Among the greasy, mostly aliphatic side chains of one strand on this target sits a single phenylalanine ring, the most distinctive feature of the site. The target is a GIN domain-containing protein from Acinetobacter junii, and the binder is a small protein of 64 residues. Every structure and every outcome below comes from a prediction model; none was measured in the lab.

Target: GYYLSMILFCMLAAGNINLSGRIKNVDAKLSGTGTINLKNLICDIATLKLSGVGTIKSHVIESVTAKVSGVGDIKIYGNPIERNVSKSGLGKIKFK
Starting binder: DDENPILTWEFGGQKFVFVFKPPDSEDSGDIIFKYEIEGNLLKITVYDKKDGNELMILYFIRKN

Computed backbone of the complex, before any changes:
């Protein structure tokens, strides 16, 4: 079917967020300490950046760009076809 | 009640469910939710009332 093209920008400095739904694009940045849990927010395309301490979880079905420069993990669900990953430091990028 | 609030809304024909949990801290103050809706943009900001620090910013943007 047809659905609207929408973009989420999420910037977390402290705390824990859980967001669910269906969206086209996600841009998520964790710069402080905490968890961005978008496992139940299904998106087509995601850009995920972890520069702080914690965890980003995202469900991505087409294309993901993920960068870890801080401490912690980016966990990517949905088995996206296109995967662009970059790691510097002690963090990990894991496909679930 | 002291449980974290669950917020639900519709934007761009899509339903969203959102929960924010403040950081584990004994000097956590009241948490303030601020939201703004203008045309194709929904902005949600969460901040700590005691010091005004922004804890989270969400933007939802509908593309035509």
């Amino acid at each position: 079917g047809y659905y609207l093209s929408m973009i989420l920008f999420c910037m977390l400095a402290a705390g824990n967020i859980n967001l669910s739904g269906r969206i086209k694009n996600v841009d998520a940045k964790l710069s402080g300490t905490g968890t961005i849990n978008l496992k139940n927010l299904i998106c087509d395309i995601a850009t995920l950046k972890l520069s702080g301490v914690g965890t980003i979880k995202s469900h991505v079905i087409e294309s993901v760009t993920a960068k870890v420069s801080g401490v912690g993990d980016i966990k990517i669900y949905g088995n996206p076809i296109e995967r662009n990953v970059s790691k510097s430091g002690l963090g990990k990028i894991k496909f679930k | 009640d002291d449980e974290n609030p669950i917020l639900t809304w519709e934007f761009g024909g899509q339903k969203f469910v959102f929960v924010f949990k403040p950081p584990d801290s004994e000097d956590s103050g009241d948490i303030i939710f601020k939201y703004e809706i203008e045309g194709n943009l929904l902005k949600i900001t969460v901040y700590d009332k005691k010091d005004g620090n922004e804890l989270m910013i969400l933007y939802f943007i509908r593309k035509n």

That ring is the target's Phe9. Its strand, running from Ser5 to Leu12, paired with the binder's strand 5, while the target's Asn16 to Ser20 paired with the binder's strand 2. Around the ring lay Met6, Leu8, Met11, Leu19 and Ile23, with small Ala13, Ala14 and Gly15 at the turn. Each design below was made from the parent, meaning the best design so far.

The first swap was Y59A, on strand 5. The binder's Tyr59 paired its backbone with the target's Phe9 and laid its ring on Phe9 and Met11. The swap was predicted to strengthen binding, and it became the parent. Ala59 kept the backbone pairing but lost the side-chain contacts, and Ile57 let go of Met11. The contacts don't explain the gain; they show only that the tyrosine ring could be spared.

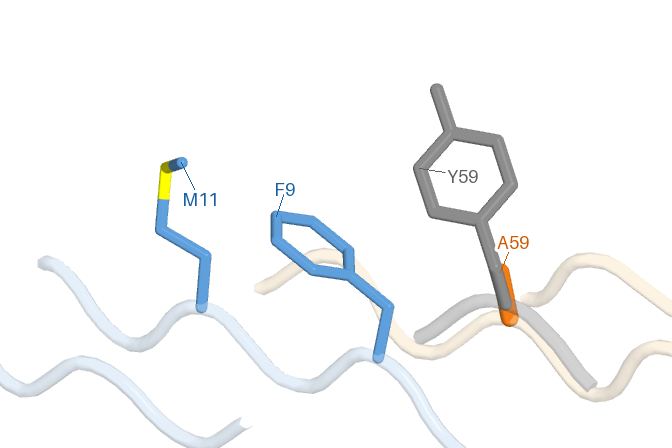
Y59A in close-up, with the old side chain gray, the new one orange, and the target's Phe9 and Met11 blue. The close-ups each come from a single predicted structure, whose polar contacts are dashed; the text follows the consensus of the predictions, so the two can differ.

The following design joined A59K to F60L. Ala59 offered Phe9 only its backbone, while the neighboring Phe60 covered the target's Met6, Leu8, Leu19 and Ile23. Predicted binding hardly moved, so the parent stayed. Lys59 now lay along Phe9, but Leu60 reached only Leu8, probably because it is smaller. A gain at one position may have offset a loss at the other, though the pair can't tell us.

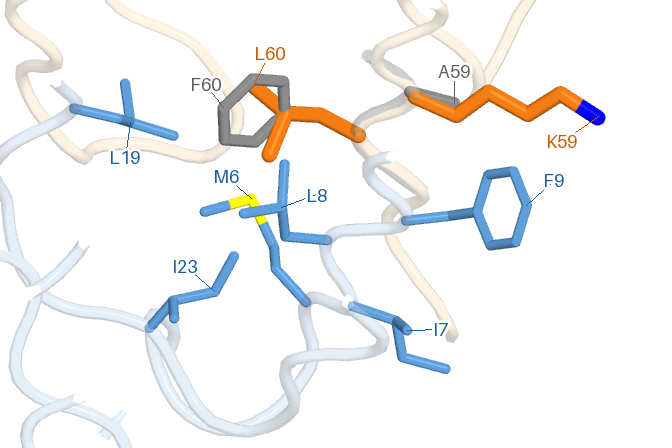
F60L and A59K beside the target's Met6, Ile7, Leu8, Phe9, Leu19 and Ile23.

A59K returned, this time with V19S on strand 2. Val19 met the target through backbone pairing with Asn18. By the model, this design was more likely to bind than the parent, and it took the parent's place. Ser19 kept the pairing, Lys59 again lay against Phe9, and Ile57 recovered Met11. The long lysine chain may suit the ring, but the two swaps were not separated.

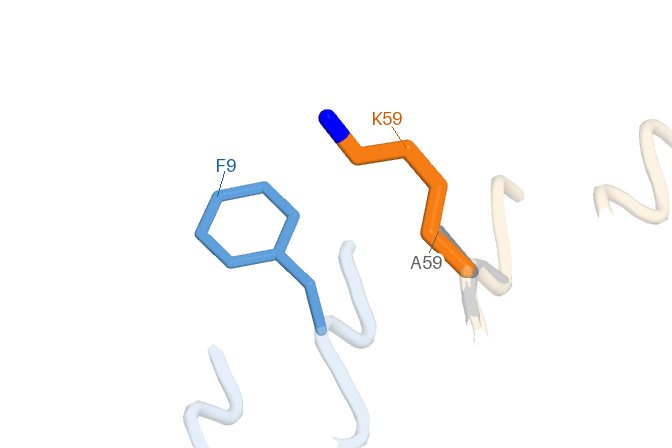
A59K beside the target's Phe9.

Then came F16W and R62N. Phe16, on strand 2, sat among the target's Met6, Leu19, Ile23 and Leu41; Arg62, on strand 5, only grazed Ser5 and Met6. The model saw no real difference, and the parent was kept. Trp16 held the same neighbors, as one large aromatic replacing another might. Asn62 hydrogen-bonded to Ser5 and touched Met6, Gln14 bonded to the backbone of Arg22, and Phe60 lost Ile23.

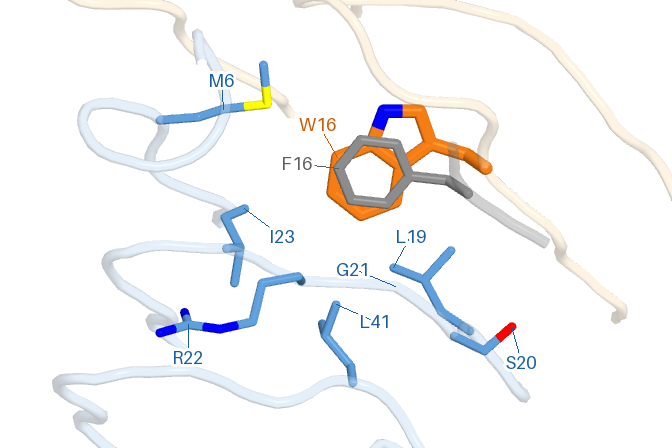
F16W beside the target's Met6, Leu19, Ser20, Gly21, Arg22, Ile23 and Leu41.

R62L was paired with L42F. Arg62 still made only slight contact with Ser5 and Met6, and the binder's Leu42, on strand 4, had no steady contact with the target. Binding was predicted to be stronger, and both swaps were carried forward. Leu62 settled on Met6, where a greasy side chain plausibly fits better than a charged one. Phe42 still touched nothing steadily on the target, so any help from it would be indirect. Its share is unknown.

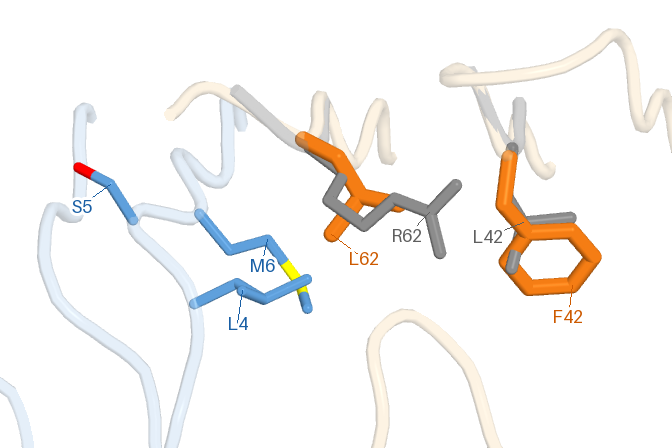
R62L and L42F, with the target's Leu4, Ser5 and Met6.

F60L came back alongside L55F. Leu55 paired its backbone with the target's Ala13 and Ala14, and Phe60 covered Met6, Leu8, Leu19 and Ile23. This design, too, was predicted to bind better than its parent and replaced it. Phe55 kept the pairing and added side-chain contact with Ala14, which Phe20 now reached as well. Leu60 kept Met6 and Leu8 only. The larger ring at 55 may have paid for the smaller side chain at 60, but that is an inference from a joint result.

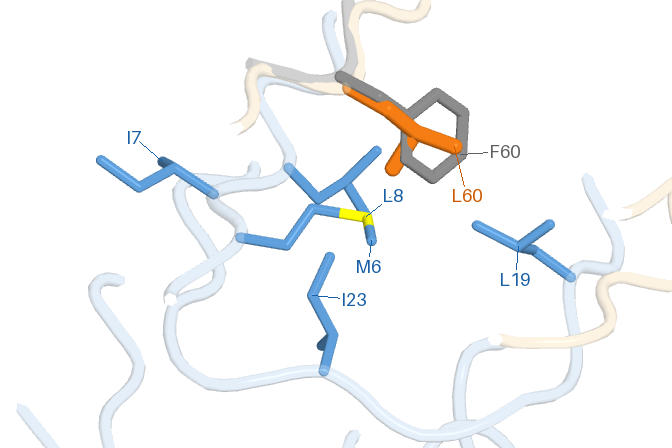
F60L beside the target's Met6, Ile7, Leu8, Leu19 and Ile23.

V17I and K63Q were tried together. Val17 paired its backbone with the target's Ser20; Lys63, near the end of strand 5, paired with Ser5 and lay on Ile7. The model made this design far less likely to bind, and the parent stood. Ile17 lost its pairing, and Gln63 paired with Tyr3 instead of Ser5 and left Ile7. Disturbed pairing on both strands probably accounts for much of the drop, though not for how it divides between the swaps.

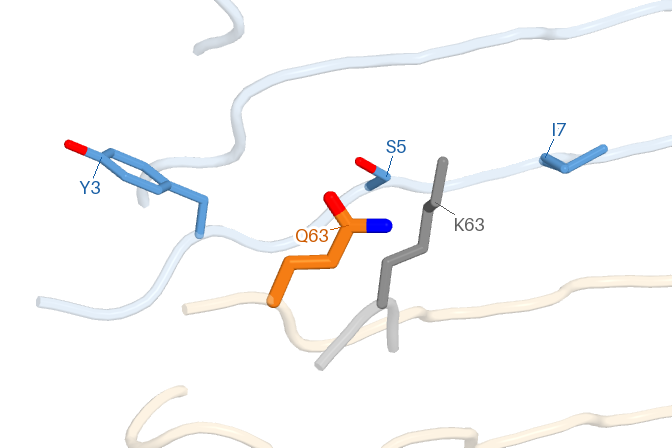
K63Q beside the target's Tyr3, Ser5 and Ile7.

Next, W9I was combined with Q14E. Trp9, on strand 1, brushed Leu19, and Gln14, on strand 2, lightly met Met6 and Arg22. Predicted binding improved, and the design became the parent. Glu14 now rested on Met6, while Ile9 had no steady target contact. Phe16 exchanged Leu19 for Ile23, and Phe20 lost Ala14. A negative charge could favor a site near Arg22, but the modelled contacts show no such bond, and they don't settle which swap helped.

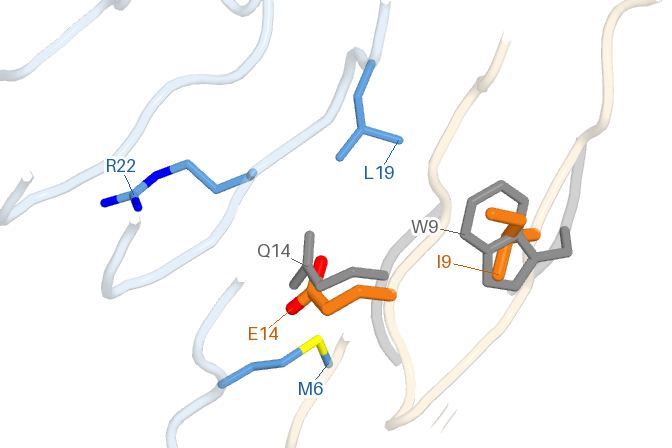
Q14E and W9I beside the target's Met6, Leu19 and Arg22.

F20H and L60A both shrank greasy side chains. Phe20 was nestled against the target's Leu12, Gly15, Asn16 and Ile17; Leu60 touched Met6 and Leu8. The loss of predicted binding was large, and the parent stayed. The model no longer placed either new residue with confidence, so there are no new contacts to read. Less greasy surface is a likely reason, shared between the two in unknown proportion.

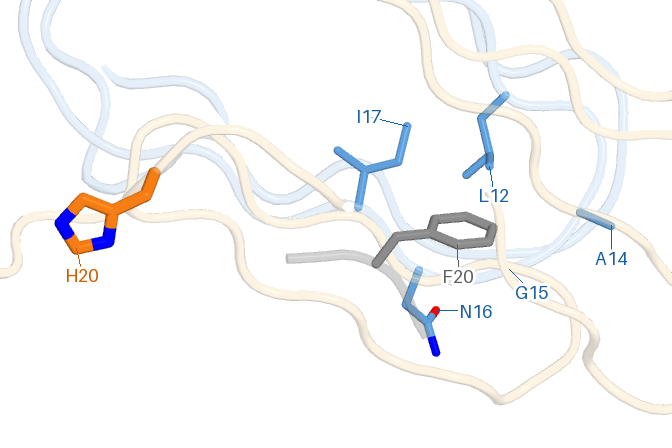
F20H, laid onto the earlier design's pose, beside the target's Leu12, Ala14, Gly15, Asn16 and Ile17.

K63L was made alone. Lys63 paired its backbone with Ser5 and lay on Ile7. This one was predicted to weaken binding, and the parent was retained. Yet Leu63 kept the pairing and touched both Ser5 and Ile7, and Phe18 gained Ile17. The contacts therefore don't explain the loss; the missing positive charge is one possibility.

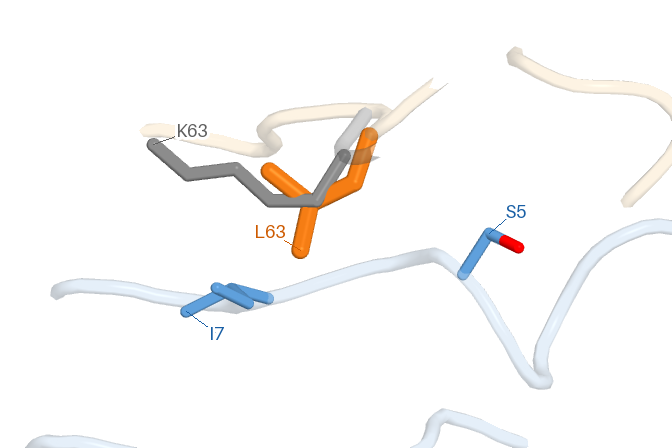
K63L beside the target's Ser5 and Ile7.

Position 63 changed again in K63N, joined by F18M. Phe18, on strand 2, lay on the target's Leu19, and Lys63 was as before. The design was less likely to bind, by the model, and was set aside. Met18 touched Ile17 as well as Leu19. Asn63 bonded to Ser5 but moved its backbone pairing to Tyr3. Losing the lysine's charge and its pairing may both have mattered, though F18M can't be cleared.

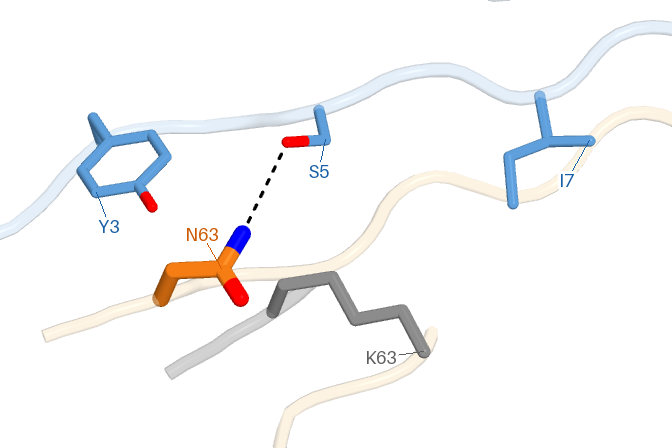
K63N beside the target's Tyr3, Ser5 and Ile7.

K63L was then joined by L41V. The binder's own Leu41, on strand 4, had no steady target contact. Predicted binding fell heavily, and the parent remained. Leu63 again sat on Ser5 and Ile7, Val41 touched nothing steadily, and Phe20 lost Asn16. Since K63L alone had cost less, L41V probably added to the damage, perhaps because its smaller side chain filled the binder's interior less well.

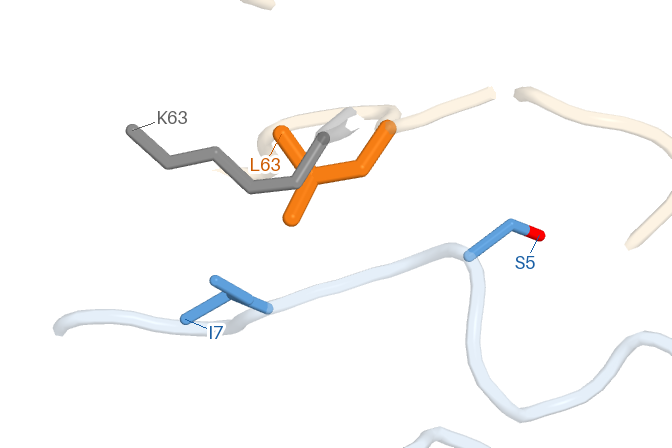
K63L, from the design that also carried L41V, beside the target's Ser5 and Ile7.

F55Y and L60I were gentler in size. Phe55 paired with Ala13 and Ala14 and covered Ala14; Leu60 lay on Met6 and Leu8. The prediction was level with the parent, which was kept. Tyr55 reproduced every contact of Phe55, as a similar ring might. Ile60 kept Met6 but not Leu8, Ile57 and Ile61 gained Met11 and Phe9, and Phe11 lost Met6.

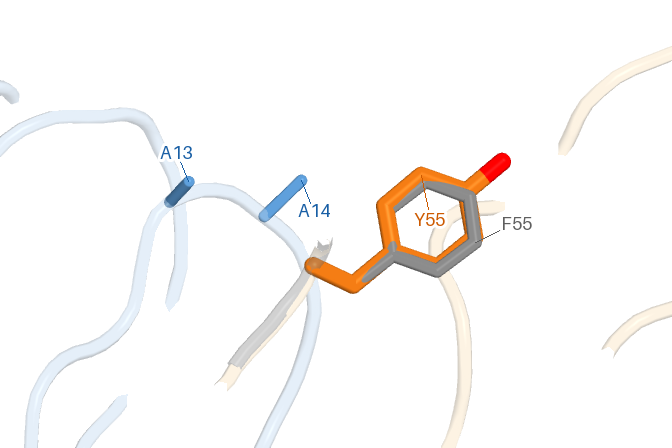
F55Y beside the target's Ala13 and Ala14.

V17G went with K59F. Val17 paired with Ser20, and Lys59 paired with Phe9 and lay along its ring. Binding was predicted to be weaker, so the parent held. Gly17 kept the pairing with an added backbone bond to Ser20, Phe59 still touched Phe9, and Ile57, Leu58 and Ile61 gained contacts. Nothing in that picture explains the loss, and neither swap can be singled out.

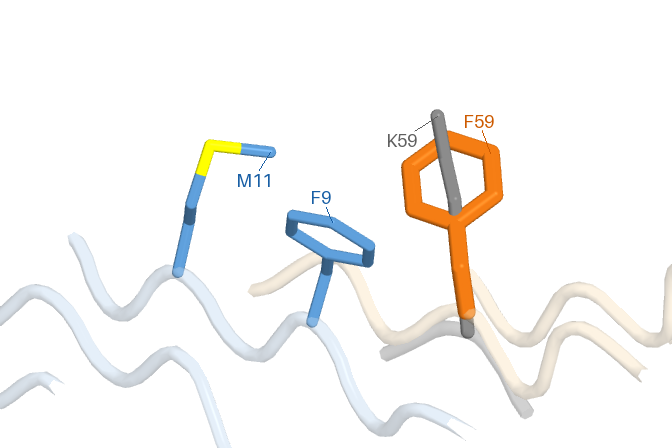
K59F beside the target's Phe9 and Met11.

F20T was combined with L58M. Phe20 filled the space by Leu12, Gly15, Asn16 and Ile17, and Leu58, on strand 5, lay on Leu8. The model predicted a severe loss, and the parent stayed. Thr20 bonded to the backbone of Asn16 but gave up the greasy contacts, a likely cause given its size. Met58 touched Leu8 and Leu19, while Glu14 left Met6 for Tyr3.

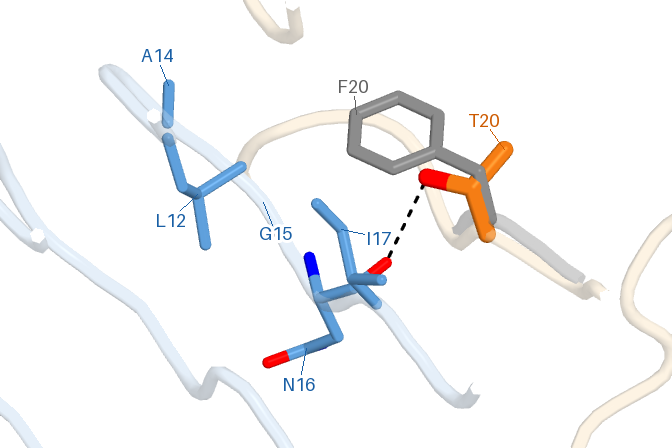
F20T beside the target's Leu12, Ala14, Gly15, Asn16 and Ile17.

L58N was tested by itself. Leu58 rested on the target's Leu8. Here too the predicted loss was large, and the parent was unchanged. The model gave Asn58 no trustworthy placement. Because nothing else changed, the loss belongs to this swap, and a polar group in a greasy setting is the likely reason.

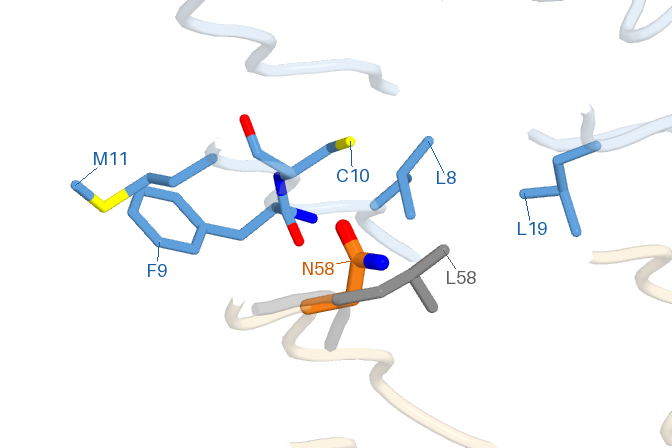
L58N, laid onto the earlier design's pose, beside the target's Leu8, Phe9, Cys10, Met11 and Leu19.

The best design is thus the parent that emerged from W9I and Q14E. It also carries V19S, L42F, L55F, Y59K, F60L and R62L, and it is predicted to bind far better than the starting binder.

Final binder: DDENPILTIEFGGEKFVFSFKPPDSEDSGDIIFKYEIEGNLFKITVYDKKDGNEFMILKLILKN

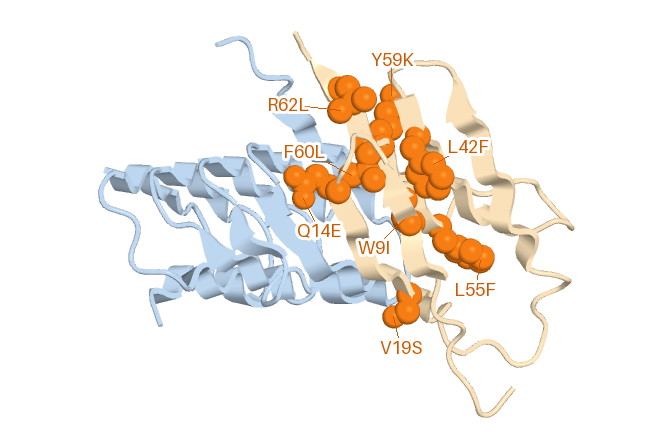
The whole final complex, with the target pale blue, the binder pale orange, and the side chains that differ from the start as orange spheres.

What do the predictions favor against this target? First, two binder strands whose backbones pair with it: strand 2 along Asn16 to Ser20, and strand 5 along Ser5 to Ala14. Second, greasy side chains between them. Leu58 is the clearest case, since asparagine alone was costly there. Phe20 appears to need its large ring, though both replacements came with other swaps. Position 16 accepted either large aromatic, and 55 seemed content with phenylalanine or tyrosine. At 60, leucine served well, and isoleucine passed in company. At 62, leucine over Met6 came with a gain.

Lysine is favored at 63: leucine alone weakened predicted binding, and glutamine and asparagine fared badly in pairs. At 59, the tyrosine was better removed, and lysine sits in the best design, though its own contribution was never isolated. Glutamate at 14 carries the same doubt.

The predictions advise against polar or shrunken side chains in the greasy center, against disturbing valine at 17, and against judging a swap by its contacts alone. Several designs gained contacts and were still predicted to bind less well.